Our target was a YciI family protein from Vogesella: MTTMHHYLYLLHPTRPDMLRSGLSDHEAECISQHTCYLDDLCLAGKVTLFGRTTTNDERVFSMVLVNTGIEDEARRIMQADPVITGGVMRGELFPFRISGMRGMKV

The starting nanobody, numbered sequentially along its chain, was: QVQLQESGGGLVQAGGSLRLTCALSERALDEPALGWFRQPPGKEREFVASLLSITGRTHYTDSVKGRFTISRDNAENTLYLQMNSLKTEDTAVYYCAAGKLITRYTTEYVDYWGQGTQVTVSS

Predicted complex (target, then binder):
Amino acid sequence: MTTMHHYLYLLHPTRPDMLRSGLSDHEAECISQHTCYLDDLCLAGKVTLFGRTTTNDERVFSMVLVNTGIEDEARRIMQADPVITGGVMRGELFPFRISGMRGMKV
Amino acid sequence: QVQLQESGGGLVQAGGSLRLTCALSERALDEPALGWFRQPPGKEREFVASLLSITGRTHYTDSVKGRFTISRDNAENTLYLQMNSLKTEDTAVYYCAAGKLITRYTTEYVDYWGQGTQVTVSS
């Protein structure tokens, strides 16, 4: 059995009411590029899962599970995320262990 | 200090093609985003295309989609813009760029600019 290695990064809006009050053009573009960025990383096997909370209040956050055991690699992926580079979200990185997961293709 | 250097501009007839080349320094290579802007005569500099360094994902302004292709040669540390089916409205000074983010809404996140290369499309 191979050991699963992950890092989790969490994303929080830099503008707290971003989702309630609506996105600026800059925010919308960064989020669009971010979605493409994560889709591509998923297809390449570098991201295991990504998603966001469905609330739009101040508790909102997104999460990204990076498939690596190397902190510097995970940090590079987080720091290059368009929502981080564009100042739309701020990120926080954690070592992470997946303890359970159900298949998603069904 | 020059971190990006464009070449390959010139005079071309409408319908023709050009390939712009941008030599990238090590500092420019480390940036998350690479891209091209252009400044048409009497107009502001505008976004043309971008490429994300980690994924290779490309983005284009609508007026060049299907005609222009941004690409990178990692072995040669070179960014390209292949411009096909050129139109007179493509006449501009073209700038290579590298930075944290390259987008049509702001240049605030561009860290390095080239000096520019003139592209002139005649009818």

Every structure and every effect on binding here was a computer prediction, not a measurement.

## Step 1: L101→V

In the L101→V variant, predicted recognition of the target was far poorer than in the starting design, our first reference. In CDR3, L101 had rested against the target's P82. With valine, which may have been too short to reach it, no reliable binding arrangement emerged.

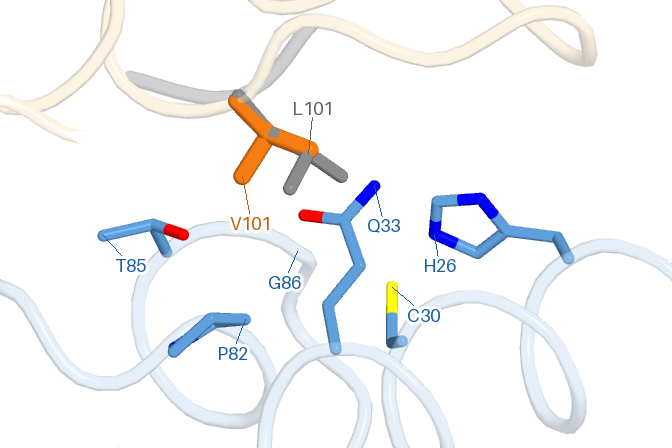
L101→V overlaid on the earlier pose, with the old side chain gray, the new one orange and target residues, including P82, blue. Each close-up shows one of several predicted models, with close polar atoms joined by dashes; the text goes by what most predictions agree on, which may be fewer bonds.

## Step 2: I54→L

With I54→L, predicted binding held roughly steady. In CDR2, I54 had touched the target's Y37, R76 and A80, whereas leucine touched Y37 and I77. That looked like an even trade, and the reference kept isoleucine.

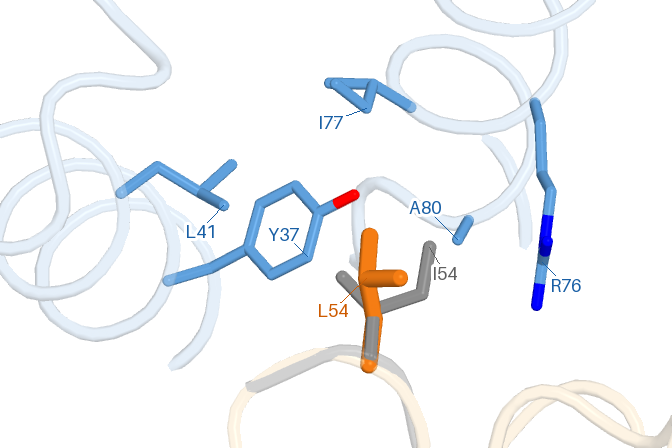
I54→L beside target Y37, R76, I77 and A80.

## Step 3: R57→N

For this binder, R57→N severely hindered predicted binding. R57, in CDR2, had leaned on the target's C36 and formed a salt bridge with its D40. Neutral asparagine could not preserve that charge pairing, a possible reason why the binder's placement became uncertain.

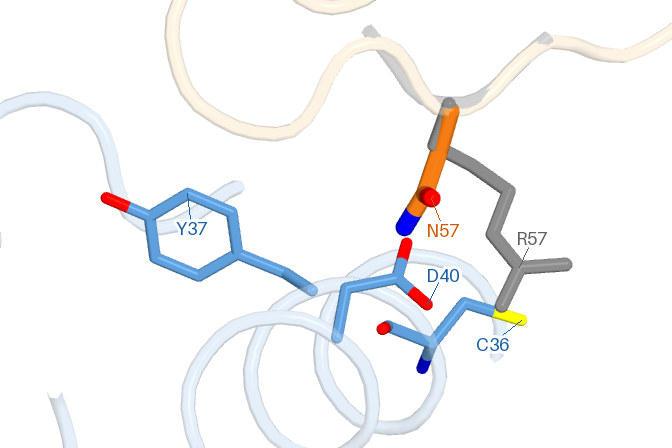
R57→N on the earlier pose, near target C36 and D40.

## Step 4: I54→V

Against the reference, the I54→V variant lost heavily on predicted affinity. Valine kept isoleucine's branching but was a carbon smaller, perhaps too small to fill the space by the target's Y37, R76 and A80. Its own contacts could not be assigned reliably.

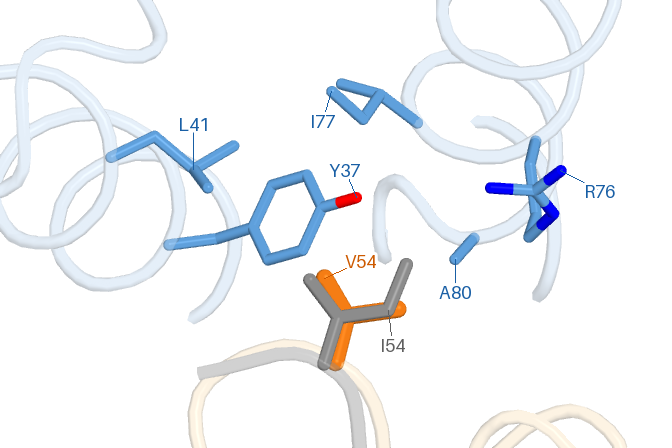
I54→V among target Y37, R76 and A80.

## Step 5: T55→S

When T55→S was modeled, the complex was greatly destabilized, leaving no trustworthy arrangement. T55, in CDR2, had nestled against the target's Y37, D40 and L41. Serine retained the hydroxyl, which suggested that threonine's methyl group mattered.

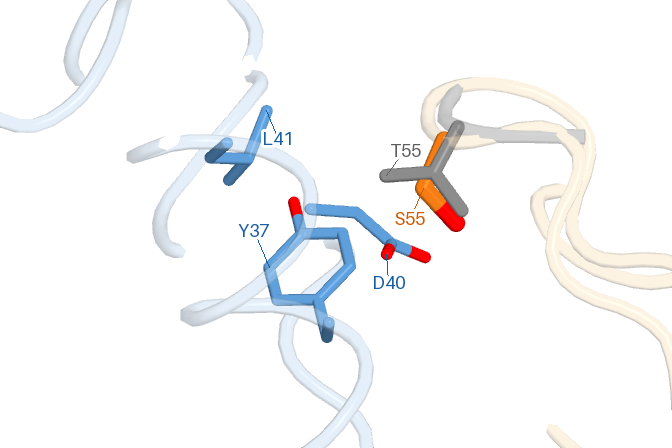
T55→S on the earlier pose, with target Y37, D40 and L41.

## Step 6: R57→E

Consider R57→E. Relative to the reference, predicted affinity was sharply lowered, and the binder found no convincing position. An acid had replaced the salt bridge partner of the target's acidic D40, so repulsion was a plausible cause.

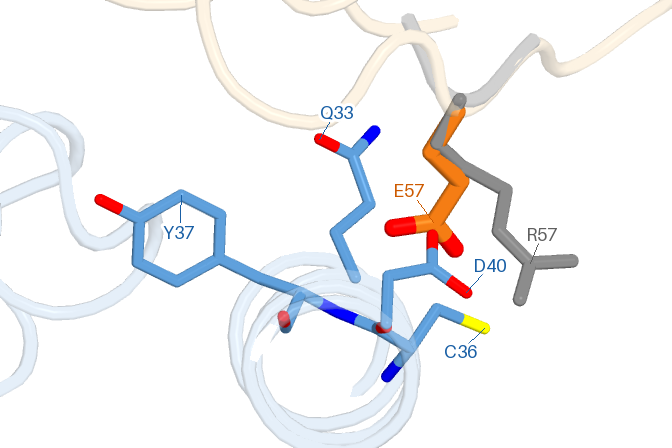
R57→E on the earlier pose, near target C36 and D40.

## Step 7: K100→L

In the K100→L variant, predicted recognition was much poorer, with no dependable geometry. K100, in CDR3, had hydrogen bonded to the target's T85 through its backbone. Leucine had the same backbone to offer, so that contact did not explain the loss.

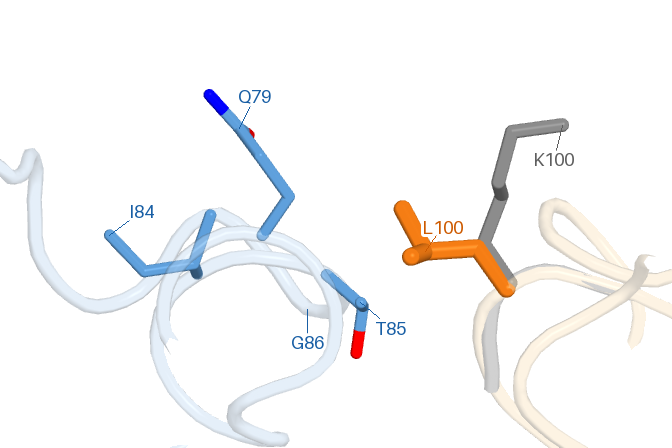
K100→L on the earlier pose, beside target I84, T85 and G86.

## Step 8: L52→Y

With L52→Y, computed binding deteriorated badly. L52, in CDR2, had only grazed the target's Q33, Y37 and P82. The variant could not be placed with confidence, perhaps because the gap was too narrow for an aromatic ring.

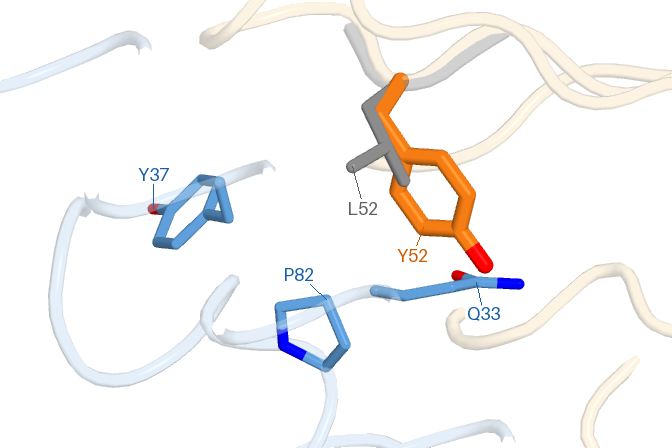
L52→Y on the earlier pose, among target Q33, Y37 and P82.

## Step 9: I54→T

The substitution I54→T strongly hindered predicted binding and gave no credible complex. Threonine brought a smaller, polar side chain to where isoleucine had met the target's Y37, R76 and A80. Alongside leucine and valine, it pointed to a need for enough hydrophobic bulk.

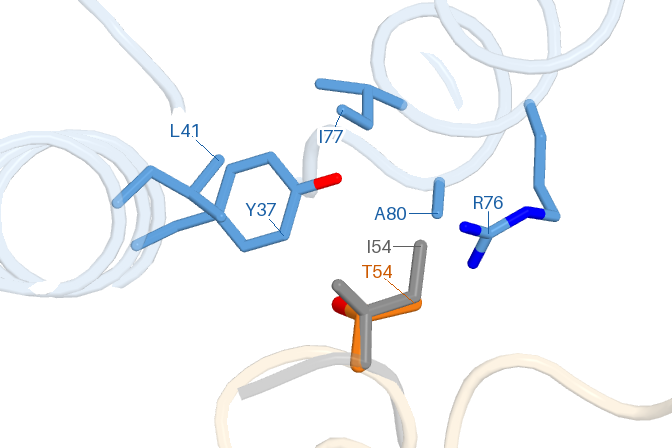
I54→T on the earlier pose, near target Y37, R76 and A80.

## Step 10: I102→L

Against the reference, still the starting design, I102→L won on predicted affinity and was carried forward. In CDR3, I102 had made a backbone hydrogen bond to the target's Q33, which leucine merely brushed. The binder's L101 also lost its packing against target P82, so the contacts did not account for the gain.

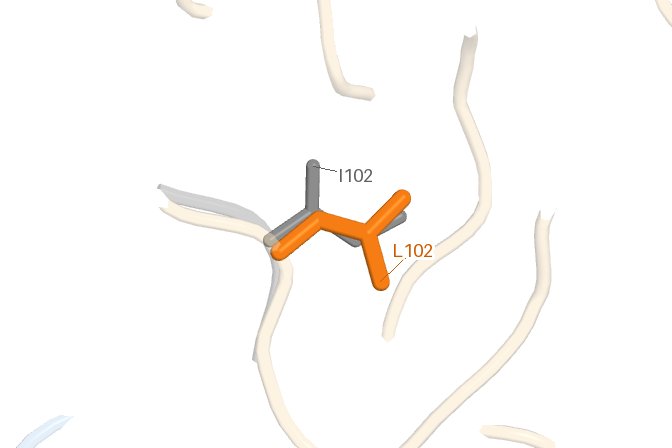
I102→L, with no target residue near enough to draw.

## Step 11: T106→E

When T106→E was modeled on this new reference, the complex was strongly destabilized. In CDR3, T106 had scarcely reached the target's H26. Glutamate packed against it, while the binder's L101 and T103 gained contact with target P82 and E29, respectively. Those additions left the loss unexplained, though an acid near an acidic stretch of helix may have been costly.

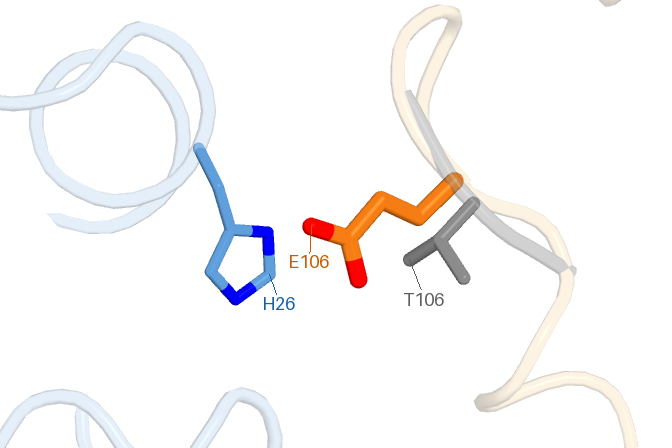
T106→E beside target H26.

## Step 12: T55→F

Take T55→F. Predicted affinity fell far below that of the reference, and the binding geometry became unclear. The ring may have crowded the target's Y37, D40 and L41, where threonine had fitted. With serine also disfavored, this position seemed particular about size.

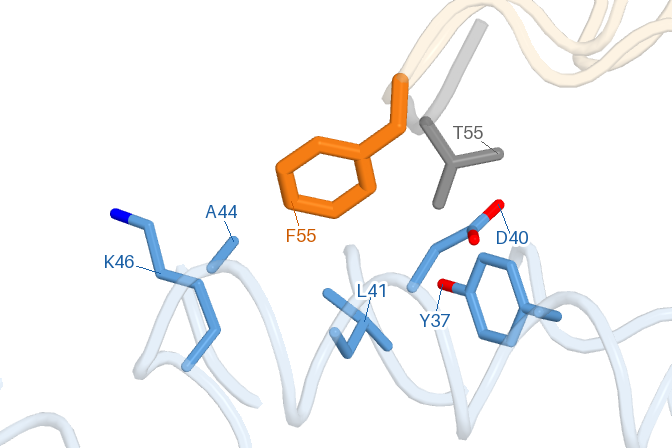
T55→F among target Y37, D40, L41 and A44.

## Step 13: P32→R

In the P32→R variant, predicted recognition was poorer than in the reference. P32, in CDR1, had sat against the target's A80 and T85. Arginine kept A80 and reached target Q79, hydrogen bonding to its backbone, but gave up T85. The new bond apparently did not repay the loss of that contact or of proline's rigidity.

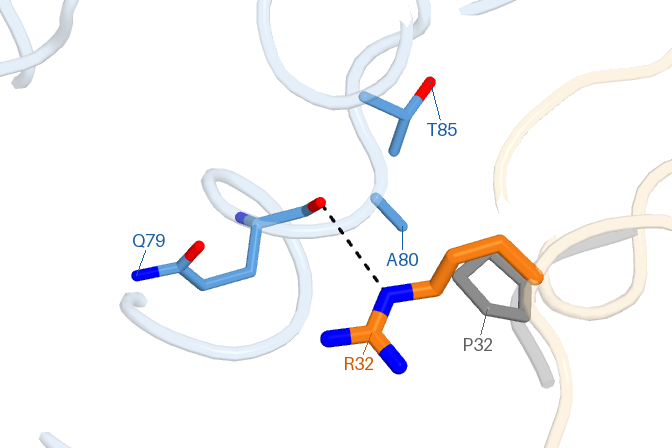
P32→R near target Q79, A80 and T85.

## Step 14: T106→K

With T106→K, predicted binding deteriorated steeply. Threonine had lightly touched the target's H26, while lysine yielded no reliable complex. Since both charges had fared badly here, length or charge of either sign seemed a likelier problem than acidity alone.

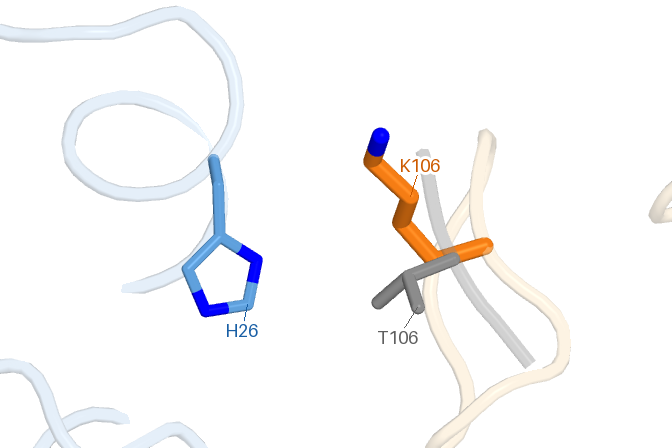
T106→K on the earlier pose, beside target H26.

## Step 15: K100→V

For this binder, K100→V greatly hindered predicted binding and left its placement in doubt. As with leucine, the earlier backbone bond to the target's T85 offered no direct explanation. Lysine's charge or flexibility may have supported the loop.

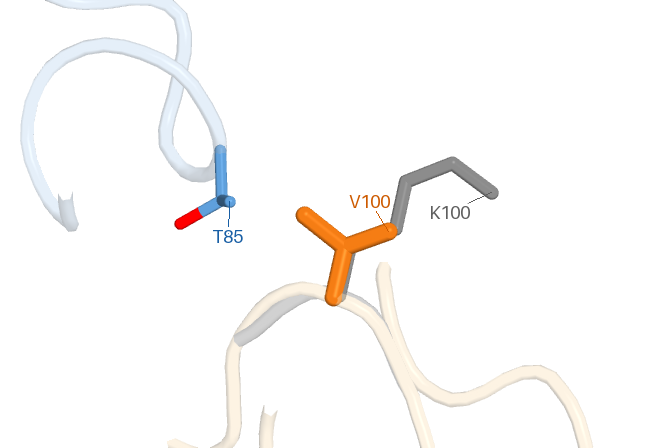
K100→V on the earlier pose, next to target T85.

## Step 16: R57→S

The R57→S variant won on predicted affinity and became the reference. Serine gave up the target's C36 and replaced the salt bridge to D40 with a hydrogen bond. Meanwhile, the binder's L52, L101 and T103 gained packing against target Y37, P82 and E29, respectively.

So the positive charge was dispensable, at least with L102 present. A small hydroxyl may have let the loops settle in a way that asparagine and glutamate, both tried with I102, had not.

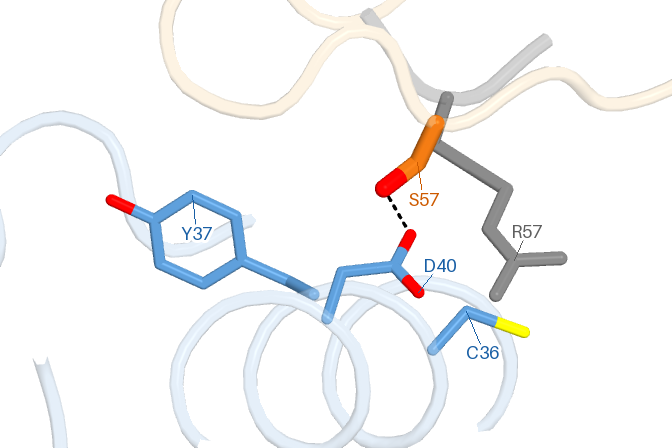
R57→S beside target C36, Y37 and D40.

## Step 17: L101→V

When L101→V was modeled again, now alongside L102 and S57, the complex was severely destabilized. Leucine had been touching the target's P82, and valine once more left the arrangement uncertain, strengthening the case that reach mattered.

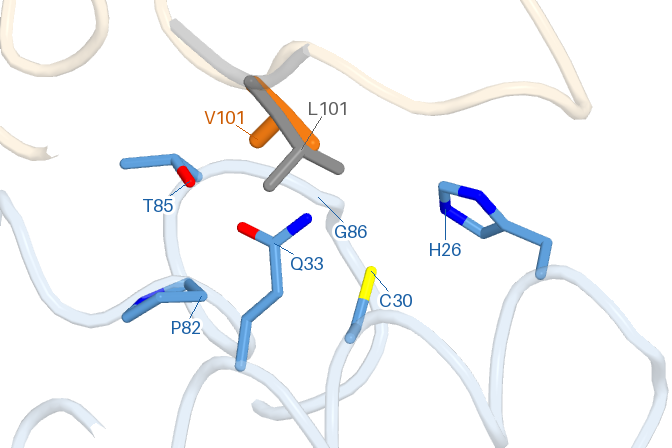
L101→V on the earlier pose, near target C30, Q33 and P82.

## Step 18: H59→F

Consider H59→F. Predicted affinity was raised, and the variant became the reference. In CDR2, phenylalanine lay against the target's Q33 and C36 just as histidine had, though the binder's R104 lost a salt bridge to target E29. A less polar ring probably suited the cysteine and glutamine's carbon chain better.

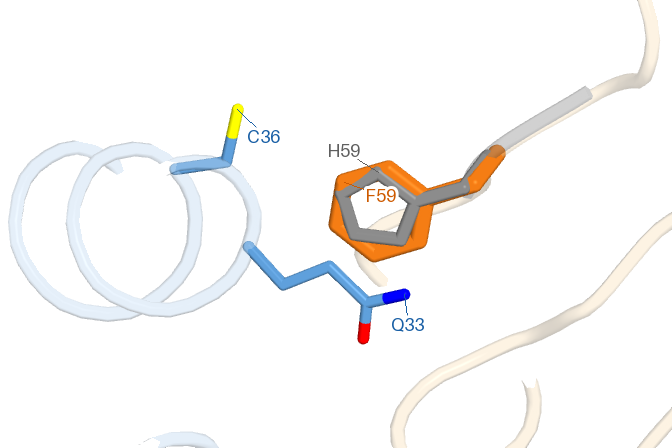
H59→F beside target Q33 and C36.

## Step 19: Y105→E

In the Y105→E variant, predicted recognition was about equal to that of the reference, which kept tyrosine. In CDR3, Y105 had contacted the target's D25 and E29. Glutamate kept both and added target H26, but its negative charge lay close to that of D25, perhaps canceling any benefit.

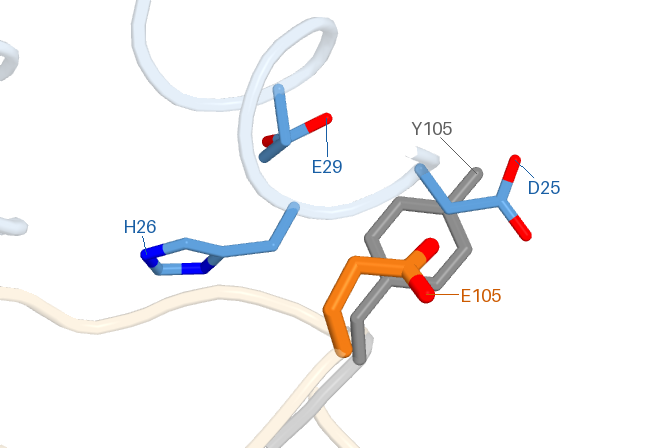
Y105→E among target D25, H26 and E29.

## The design and its lessons

The best design carried I102→L, R57→S and H59→F, and was predicted to bind far better than the start, with a confidently modeled interface: QVQLQESGGGLVQAGGSLRLTCALSERALDEPALGWFRQPPGKEREFVASLLSITGSTFYTDSVKGRFTISRDNAENTLYLQMNSLKTEDTAVYYCAAGKLLTRYTTEYVDYWGQGTQVTVSS

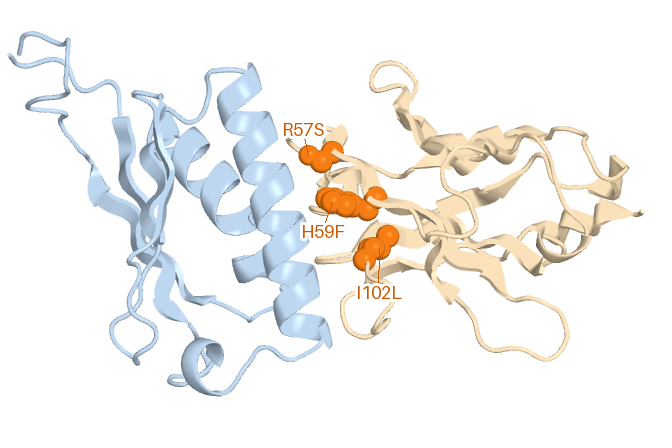
The whole final complex, with the target pale blue, the binder pale orange and the substituted side chains as orange spheres.

On this largely helical site, the predictions favored closely sized side chains. In CDR2, that meant leucine at 52, isoleucine or leucine at 54 and threonine at 55, all gathered around the target's Y37. It also meant a small hydrogen bonding serine at 57 facing target D40, and a nonpolar ring at 59 over target Q33 and C36. In CDR1, proline at 32 was preferred against target A80 and T85.

In CDR3, the predictions favored lysine at 100 by target T85, leucine at 101 on target P82, and leucine at 102, whose backbone bond to target Q33 was back in the final model. The binder's T103 met target E29, and its Y109 met target H26 and G86, though neither position was varied. Position 105 accepted tyrosine or glutamate.

What the predictions disfavored was shrinking 54, 55 or 101, putting rings at 52 or 55, and placing asparagine or glutamate at 57, arginine at 32, branched hydrophobic residues at 100, or long charged side chains at 106.